Client: My target is a DUF2505 family protein from Nannocystis sp.: MKKVHLVHEIHCSPEAFWKLYFDPEFTTALITQAVKVDDFKILKFAETEREIHRISTGRPRINAPAAIQKVIGDNFSYTDEVRFDKSTQILRWQIRLSTFTDKTRNEGVLRVEPIGPDRIRRIADAEVEARIFGMGGIMESGMEKQMQEGWGAGAEFTNRWIASHRPAHEPT
The starting minibinder is: SLLFFYVLAFAEAARRLRSGPDREIMREIYREVRRSPDADDPDYREFRNNQREYFRANGLDELLED

Backbone model:
Amino acid sequence: MKKVHLVHEIHCSPEAFWKLYFDPEFTTALITQAVKVDDFKILKFAETEREIHRISTGRPRINAPAAIQKVIGDNFSYTDEVRFDKSTQILRWQIRLSTFTDKTRNEGVLRVEPIGPDRIRRIADAEVEARIFGMGGIMESGMEKQMQEGWGAGAEFTNRWIASHRPAHEPT
Amino acid sequence: SLLFFYVLAFAEAARRLRSGPDREIMREIYREVRRSPDADDPDYREFRNNQREYFRANGLDELLED
Repeated sequence: MKKVHLVHEIHCSPEAFWKLYFDPEFTTALITQAVKVDDFKILKFAETEREIHRISTGRPRINAPAAIQKVIGDNFSYTDEVRFDKSTQILRWQIRLSTFTDKTRNEGVLRVEPIGPDRIRRIADAEVEARIFGMGGIMESGMEKQMQEGWGAGAEFTNRWIASHRPAHEPT
Repeated sequence: SLLFFYVLAFAEAARRLRSGPDREIMREIYREVRRSPDADDPDYREFRNNQREYFRANGLDELLED
């Protein structure tokens, strides 16, 4: 098991961040363009007074040599289940892979802290695990690199989105 | 980094080897990891060591040759 800690600065308020996180137009754009996932779908979205529950799925684009793509195949996919607690403002996720499903684990918590006007620190704490004989540790290192890169690209995309969708500043 | 996908492909190929002659696929994955732009990354070197240990442990020593 490997623990992964990621911190990024996002240029919005905490409330604006969570509204954006669950906005389906933004989410689709983020996942398809920055994370580079095909066939992204929201399978469930349920909101109560206490919680938002979302389940989504996609097929990560595998930009790898043909031999690697051939072995992994066309059916490699994931599900991502998130629960956001409105009282604590903590999101918990669980990602399941379509292969080695009972041998791998990717789950964690996401929270934000205000650090100034329209500035937050987005904080992710994850656990990644692969119980694959002789290669669990190196697969966990690969999962960590994927997270570091994907969440970094995601943060950059998020800030570009916010900047390009900001309302007109000056009243006439 | 493609490390996750290289390890995933190798683990899948290793699972299949017990049911058929996928030695060429394992050789090709080992070759692609060595050809990677990231081949000098410590994790990539560790993965190649893991692949070599797997080959020795499973009577696949011919795959250690380039």

Consultant: All the structures and outcomes here are computed predictions, and none has been measured in the lab.

Client: In the binder's first helix, F5 rests against target I62, I72 and F76, and V7 against I138 and M139. Do F5A and V7I together hurt binding?

Consultant: Yes, they are predicted to hurt it badly. A5 only grazes the target, while I7 keeps the valine's partners. Losing the ring probably leaves a hydrophobic hollow unfilled, though the pair doesn't isolate that effect.

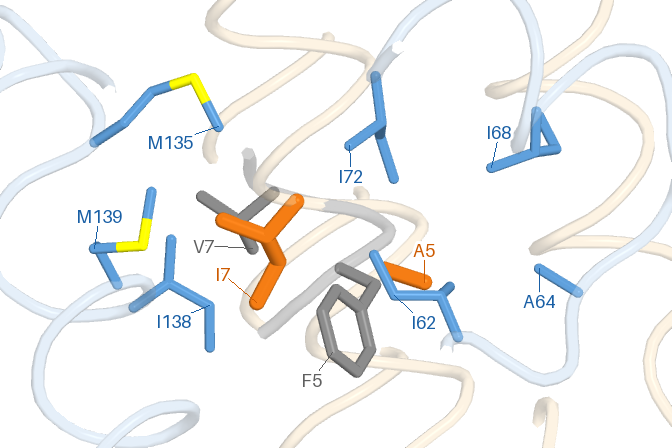
F5A and V7I near target I62, I72, I138 and M139, with old side chains gray, new ones orange and target residues blue. Each close-up shows one of several predicted models, with close polar atoms joined by dashes; the text counts only contacts that most of the models share.

Client: Binder F4 lies among target F76, L97, M139, G142, M143 and Q146; F47, in the third helix, touches M135 and I138. Will the target be bound less tightly after F4N and F47L?

Consultant: Yes, less tightly in the prediction. N4 reaches only M139 and G142, and L47 only I138. A small polar amide seems ill suited to F4's greasy pocket, but either substitution could contribute.

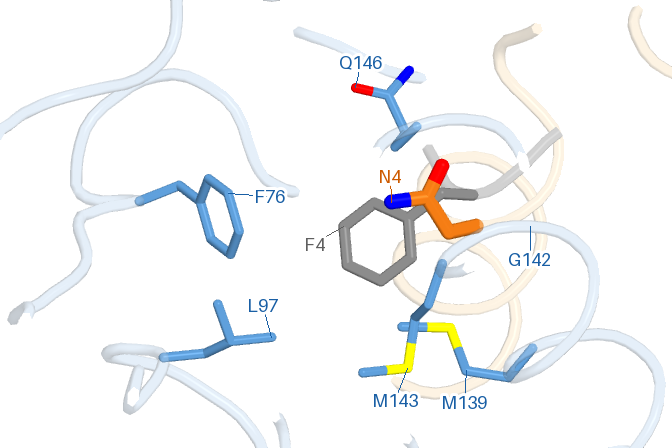
F4N with target F76, L97, M139 and M143.

Client: Binder F10 touches target M135. So if I introduce F10L, does binding go down?

Consultant: Yes, predicted binding drops sharply. Leucine still meets M135, so the contacts don't explain the size of the loss. Perhaps the broad ring covers methionine better or supports the binder's fold.

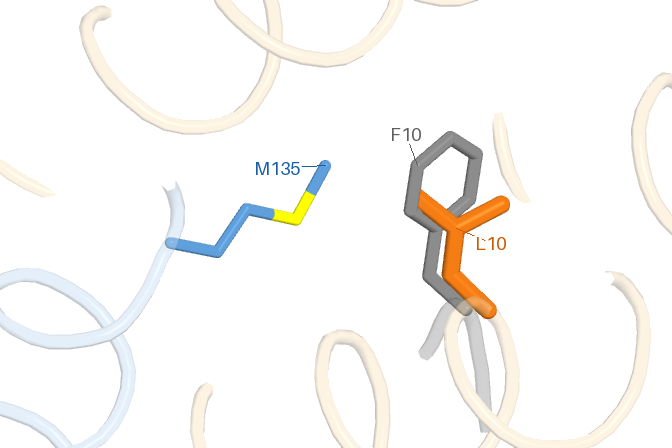
F10L beside target M135.

Client: Binder L8 nestles among target I72, F76, T99, F100 and M139, and E12 touches V71. Does binding survive L8I and E12S intact?

Consultant: No, it is predicted to weaken. I8 loses F76, and S12 barely reaches V71 and F100. Isoleucine's earlier branching may fit less well, and serine may be too short.

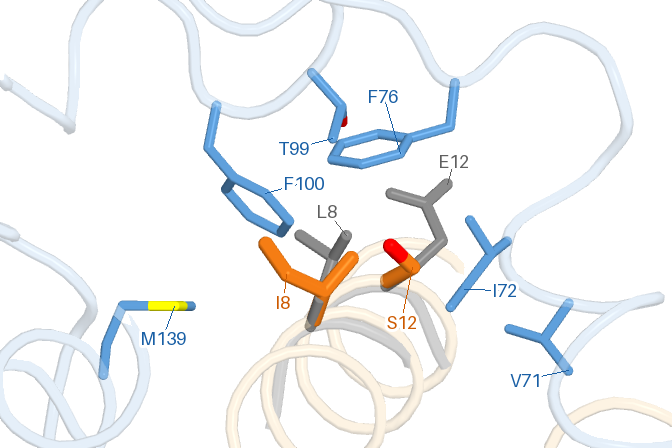
L8I and E12S with target V71, I72, F76 and F100.

Client: E46, in the binder's third helix, leans on target I138. Does E46A hurt binding?

Consultant: No, modelled binding is essentially unchanged. Alanine still touches I138, suggesting the carboxylate adds little. The starting design remains the running best.

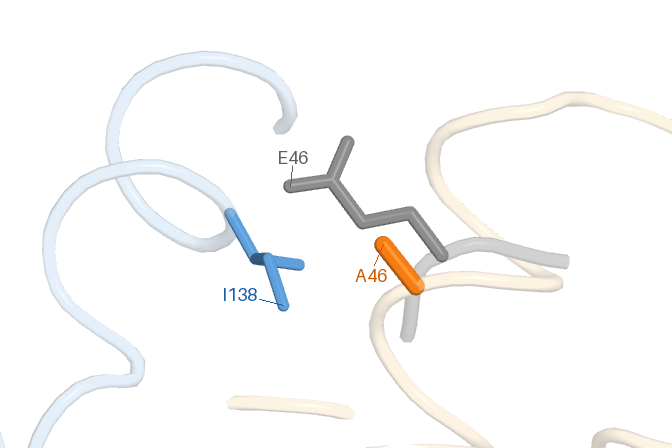
E46A beside target I138.

Client: Binder S1 touches target K145 and makes a backbone hydrogen bond to E149, while Y6 lies against P65 and I68. Will the target be bound less tightly after S1L and Y6K?

Consultant: Yes, less tightly, by prediction. L1 sits by target A64 instead, without that hydrogen bond, and K6 finds no lasting partner. Lysine is probably a poor cover for the nonpolar patch, although the displaced chain end may matter too.

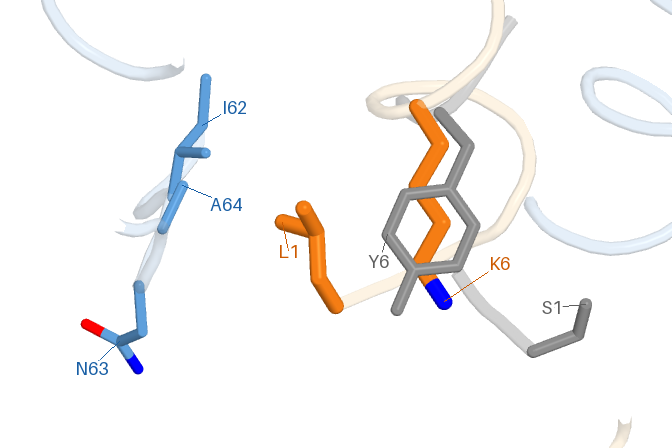
S1L and Y6K near target I62, N63 and A64, with the old binder overlaid on the new pose.

Client: Binder L3 lies along a target helix, at I138, S141, G142 and K145. So if I introduce L3Y, does binding go down?

Consultant: Yes, it is expected to drop. Tyrosine keeps G142 and K145 but loses I138 and S141. Its long, rigid ring may follow that surface less well than leucine.

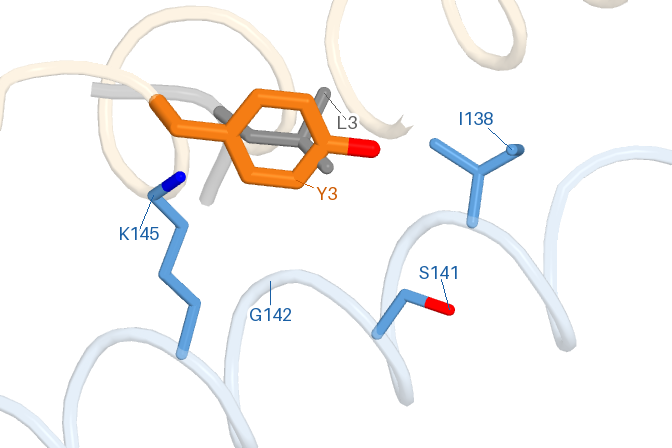
L3Y with target I138, S141, G142 and K145.

Client: G20, in the binder's second helix, has no regular contact with the target, and N50, in the third, touches M135. Does binding survive G20A and N50V intact?

Consultant: Yes, and it is predicted to improve, making this mutant the running best. A20 stays clear of the target, and V50 still meets M135. Alanine may steady the helix, and valine may suit methionine better than an amide does. I can't apportion the credit.

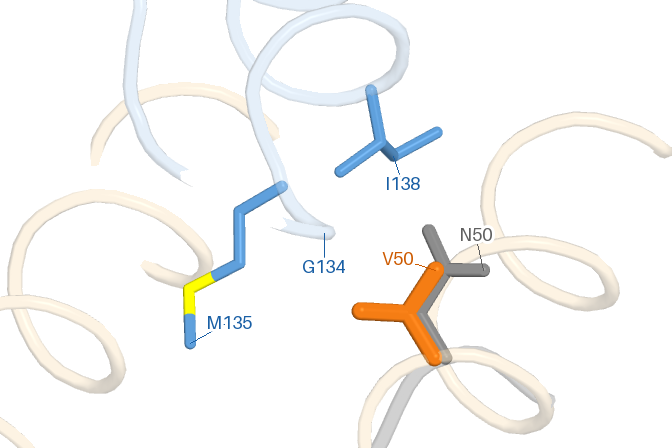
N50V near target G134, M135 and I138.

Client: With those carried forward, binder F4 fills its pocket by target F76 and M139, and A11 touches F100. Do F4M and A11L hurt binding?

Consultant: Yes, the prediction is that they hurt it. M4 loses F76, while L11 extends to target I132 and M135. As with asparagine, the missing ring may matter, or leucine may crowd a space sized for alanine.

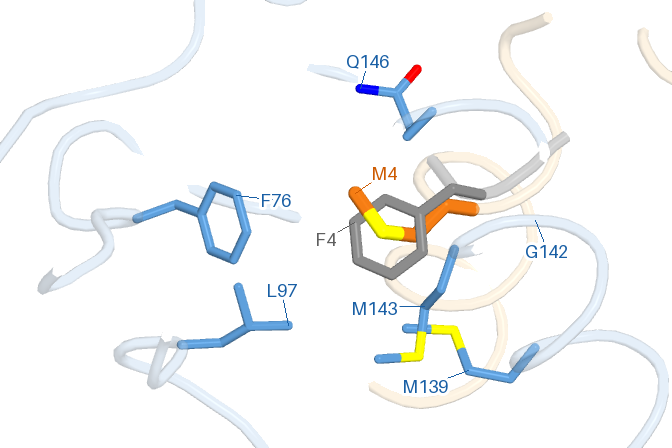
F4M with target F76, M139, M143 and Q146.

Client: Binder L2, just before the first helix, touches target N63 and A64, and A11 faces F100. Will the target be bound less tightly after L2I and A11I?

Consultant: Yes, far less tightly in the model. I2 loses A64. I11 adds I132, M135 and M139, yet binder L3 and A9 lose contacts. Bulk at position 11 may nudge the helix out of place, though L2I could share the blame.

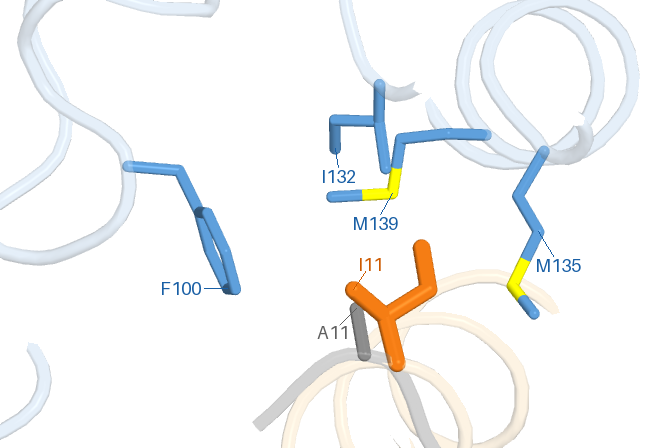
A11I among target F100, I132, M135 and M139.

Client: Binder V7 touches target I138 and M139, and V50 touches M135. So if I introduce V7I and V50Y, does binding go down?

Consultant: Yes, computed binding drops. I7 adds M135, and Y50 spreads over G134, M135 and I138, hydrogen bonding to the target's F133 backbone. Binder L3 and A9 again lose contacts, so the larger side chains may disturb the fit elsewhere.

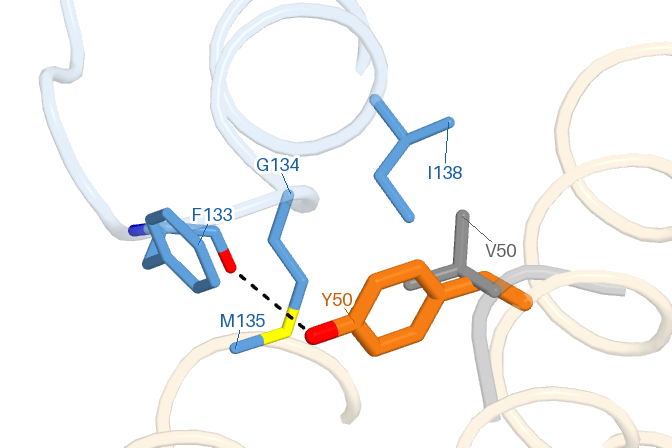
V50Y with target F133, G134, M135 and I138.

Client: Binder D43, in the third helix, forms a salt bridge with target K145, and V50 sits on M135. Does binding survive D43N and V50L intact?

Consultant: Yes, intact as predicted, but with no clear gain, so neither is kept. N43 moves to I138, and K145 loses its salt bridges to both this position and binder D41. L50 covers M135 and I138. Either the bridges matter little or the added hydrophobic contact offsets their loss.

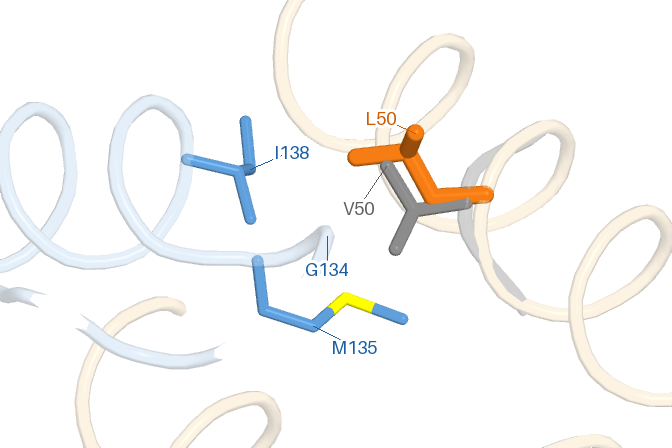
V50L near target G134, M135 and I138.

Client: Binder S1 sits by target K145 and E149, and F5 by I62, I72 and F76. Do S1W and F5W hurt binding?

Consultant: Yes, they hurt predicted binding. W1 loses the E149 hydrogen bond and lies on S141, G142 and K145, which binder L3 gives up. W5 adds A64 and Q146. Displacing L3 is a plausible cost, and W5 may also be oversized.

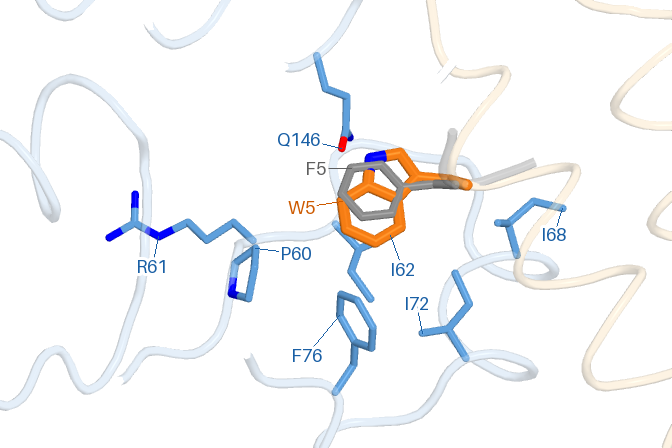
F5W with target I62, I72, F76 and Q146.

Client: In the running best, binder E46 still touches target I138. Will the target be bound less tightly after E46A in this background?

Consultant: No, about equally tightly in the prediction. Alanine now only brushes I138, which suggests even that contact is dispensable. The running best keeps E46.

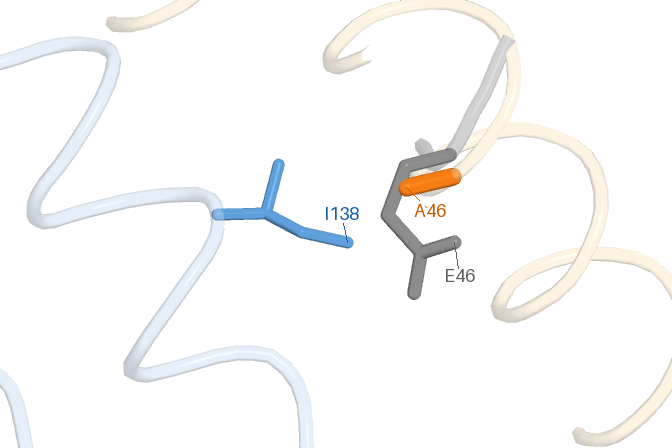
E46A next to target I138.

Client: E32, in the binder's second helix, rests on target P65. So if I introduce E32L, does binding go down?

Consultant: No, predicted binding goes up, and this mutant becomes the running best. L32 retains P65 and also reaches I68. Leucine probably suits this nonpolar patch better than a charged glutamate.

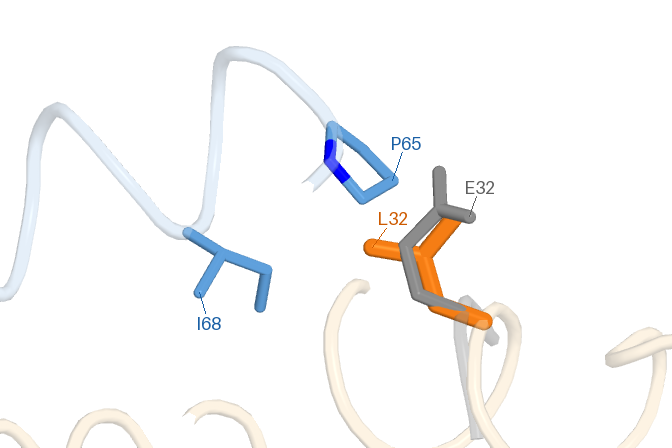
E32L with target P65 and I68.

Client: With L32 in place, binder F5 touches target I62 and I72, and A11 touches F100. Does binding survive F5Y and A11L intact?

Consultant: No, it weakens in the model. Y5 adds F76 and Q146, and L11 adds I132, M135 and M139, but binder Y6, V50 and Y54 each lose contact elsewhere. Crowding at position 11 is again plausible, and the hydroxyl may be unwelcome among hydrophobic neighbours.

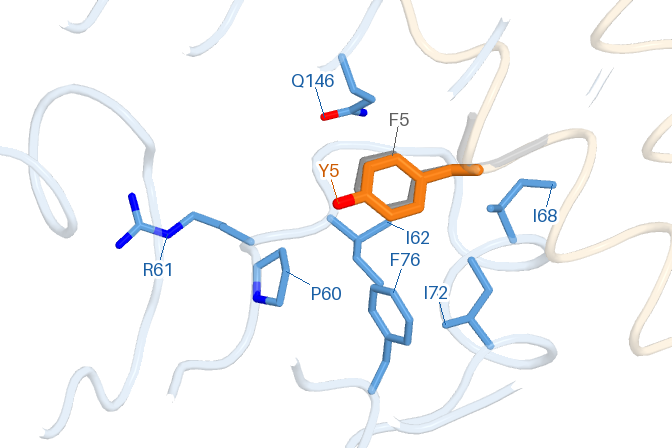
F5Y with target I62, I72, F76 and Q146.

Client: Binder A11 meets target F100, while A13 only skims V71. Do A11L and A13L hurt binding?

Consultant: Yes, they are predicted to hurt it. L11 again reaches I132, M135 and M139, and L13 settles against V71, while binder Y6, V7 and Y54 lose contacts. Every mutant that enlarges A11 fares worse, pointing to limited room, although each carries another substitution.

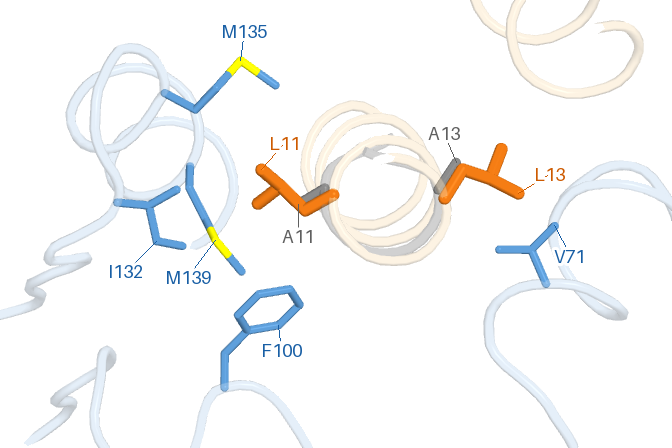
A11L and A13L with target V71, F100, I132, M135 and M139.

Client: Which design is best overall, and what does this target want?

Consultant: The best carries G20A, E32L and N50V, and is predicted, with a confidently modelled interface, to bind far better than the start: SLLFFYVLAFAEAARRLRSAPDREIMREIYRLVRRSPDADDPDYREFRNVQREYFRANGLDELLED

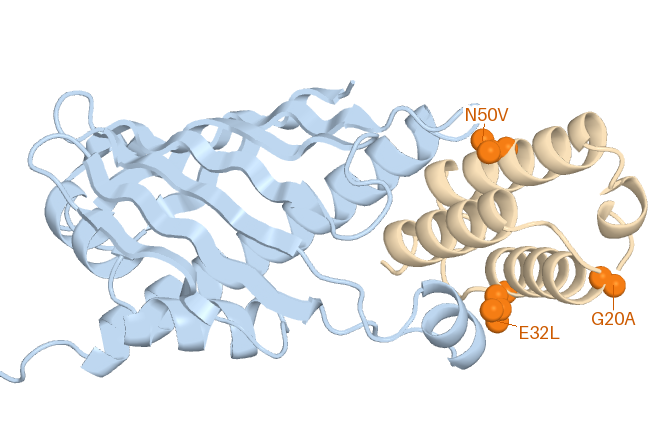
The final complex, with the target pale blue, the binder pale orange and side chains that differ from the start as orange spheres.

Consultant: The predictions favor a first helix that fits snugly into the target's hydrophobic surface. That means phenylalanine at binder positions 4, 5 and 10, facing target F76 and M139, I62 and I72, and M135 respectively. It also means leucine at 3 and 8, tyrosine at 6, valine at 7 and alanine at 11. Evidence is most direct for F10 and L3, which are changed alone.

Around that helix, they favor leucine at 32 against target P65 and I68, and a modest hydrophobic residue at 50 against M135 and I138, with alanine at 20 possibly bracing the fold. Position 46 tolerates alanine, and the salt bridges to target K145 may be replaceable.

They argue against shrinking the phenylalanines, putting polar side chains into the hydrophobic patches, or adding bulk at binder positions 1, 3, 5, 7 and 11. Extra contacts at one position often come with losses elsewhere and weaker predicted binding.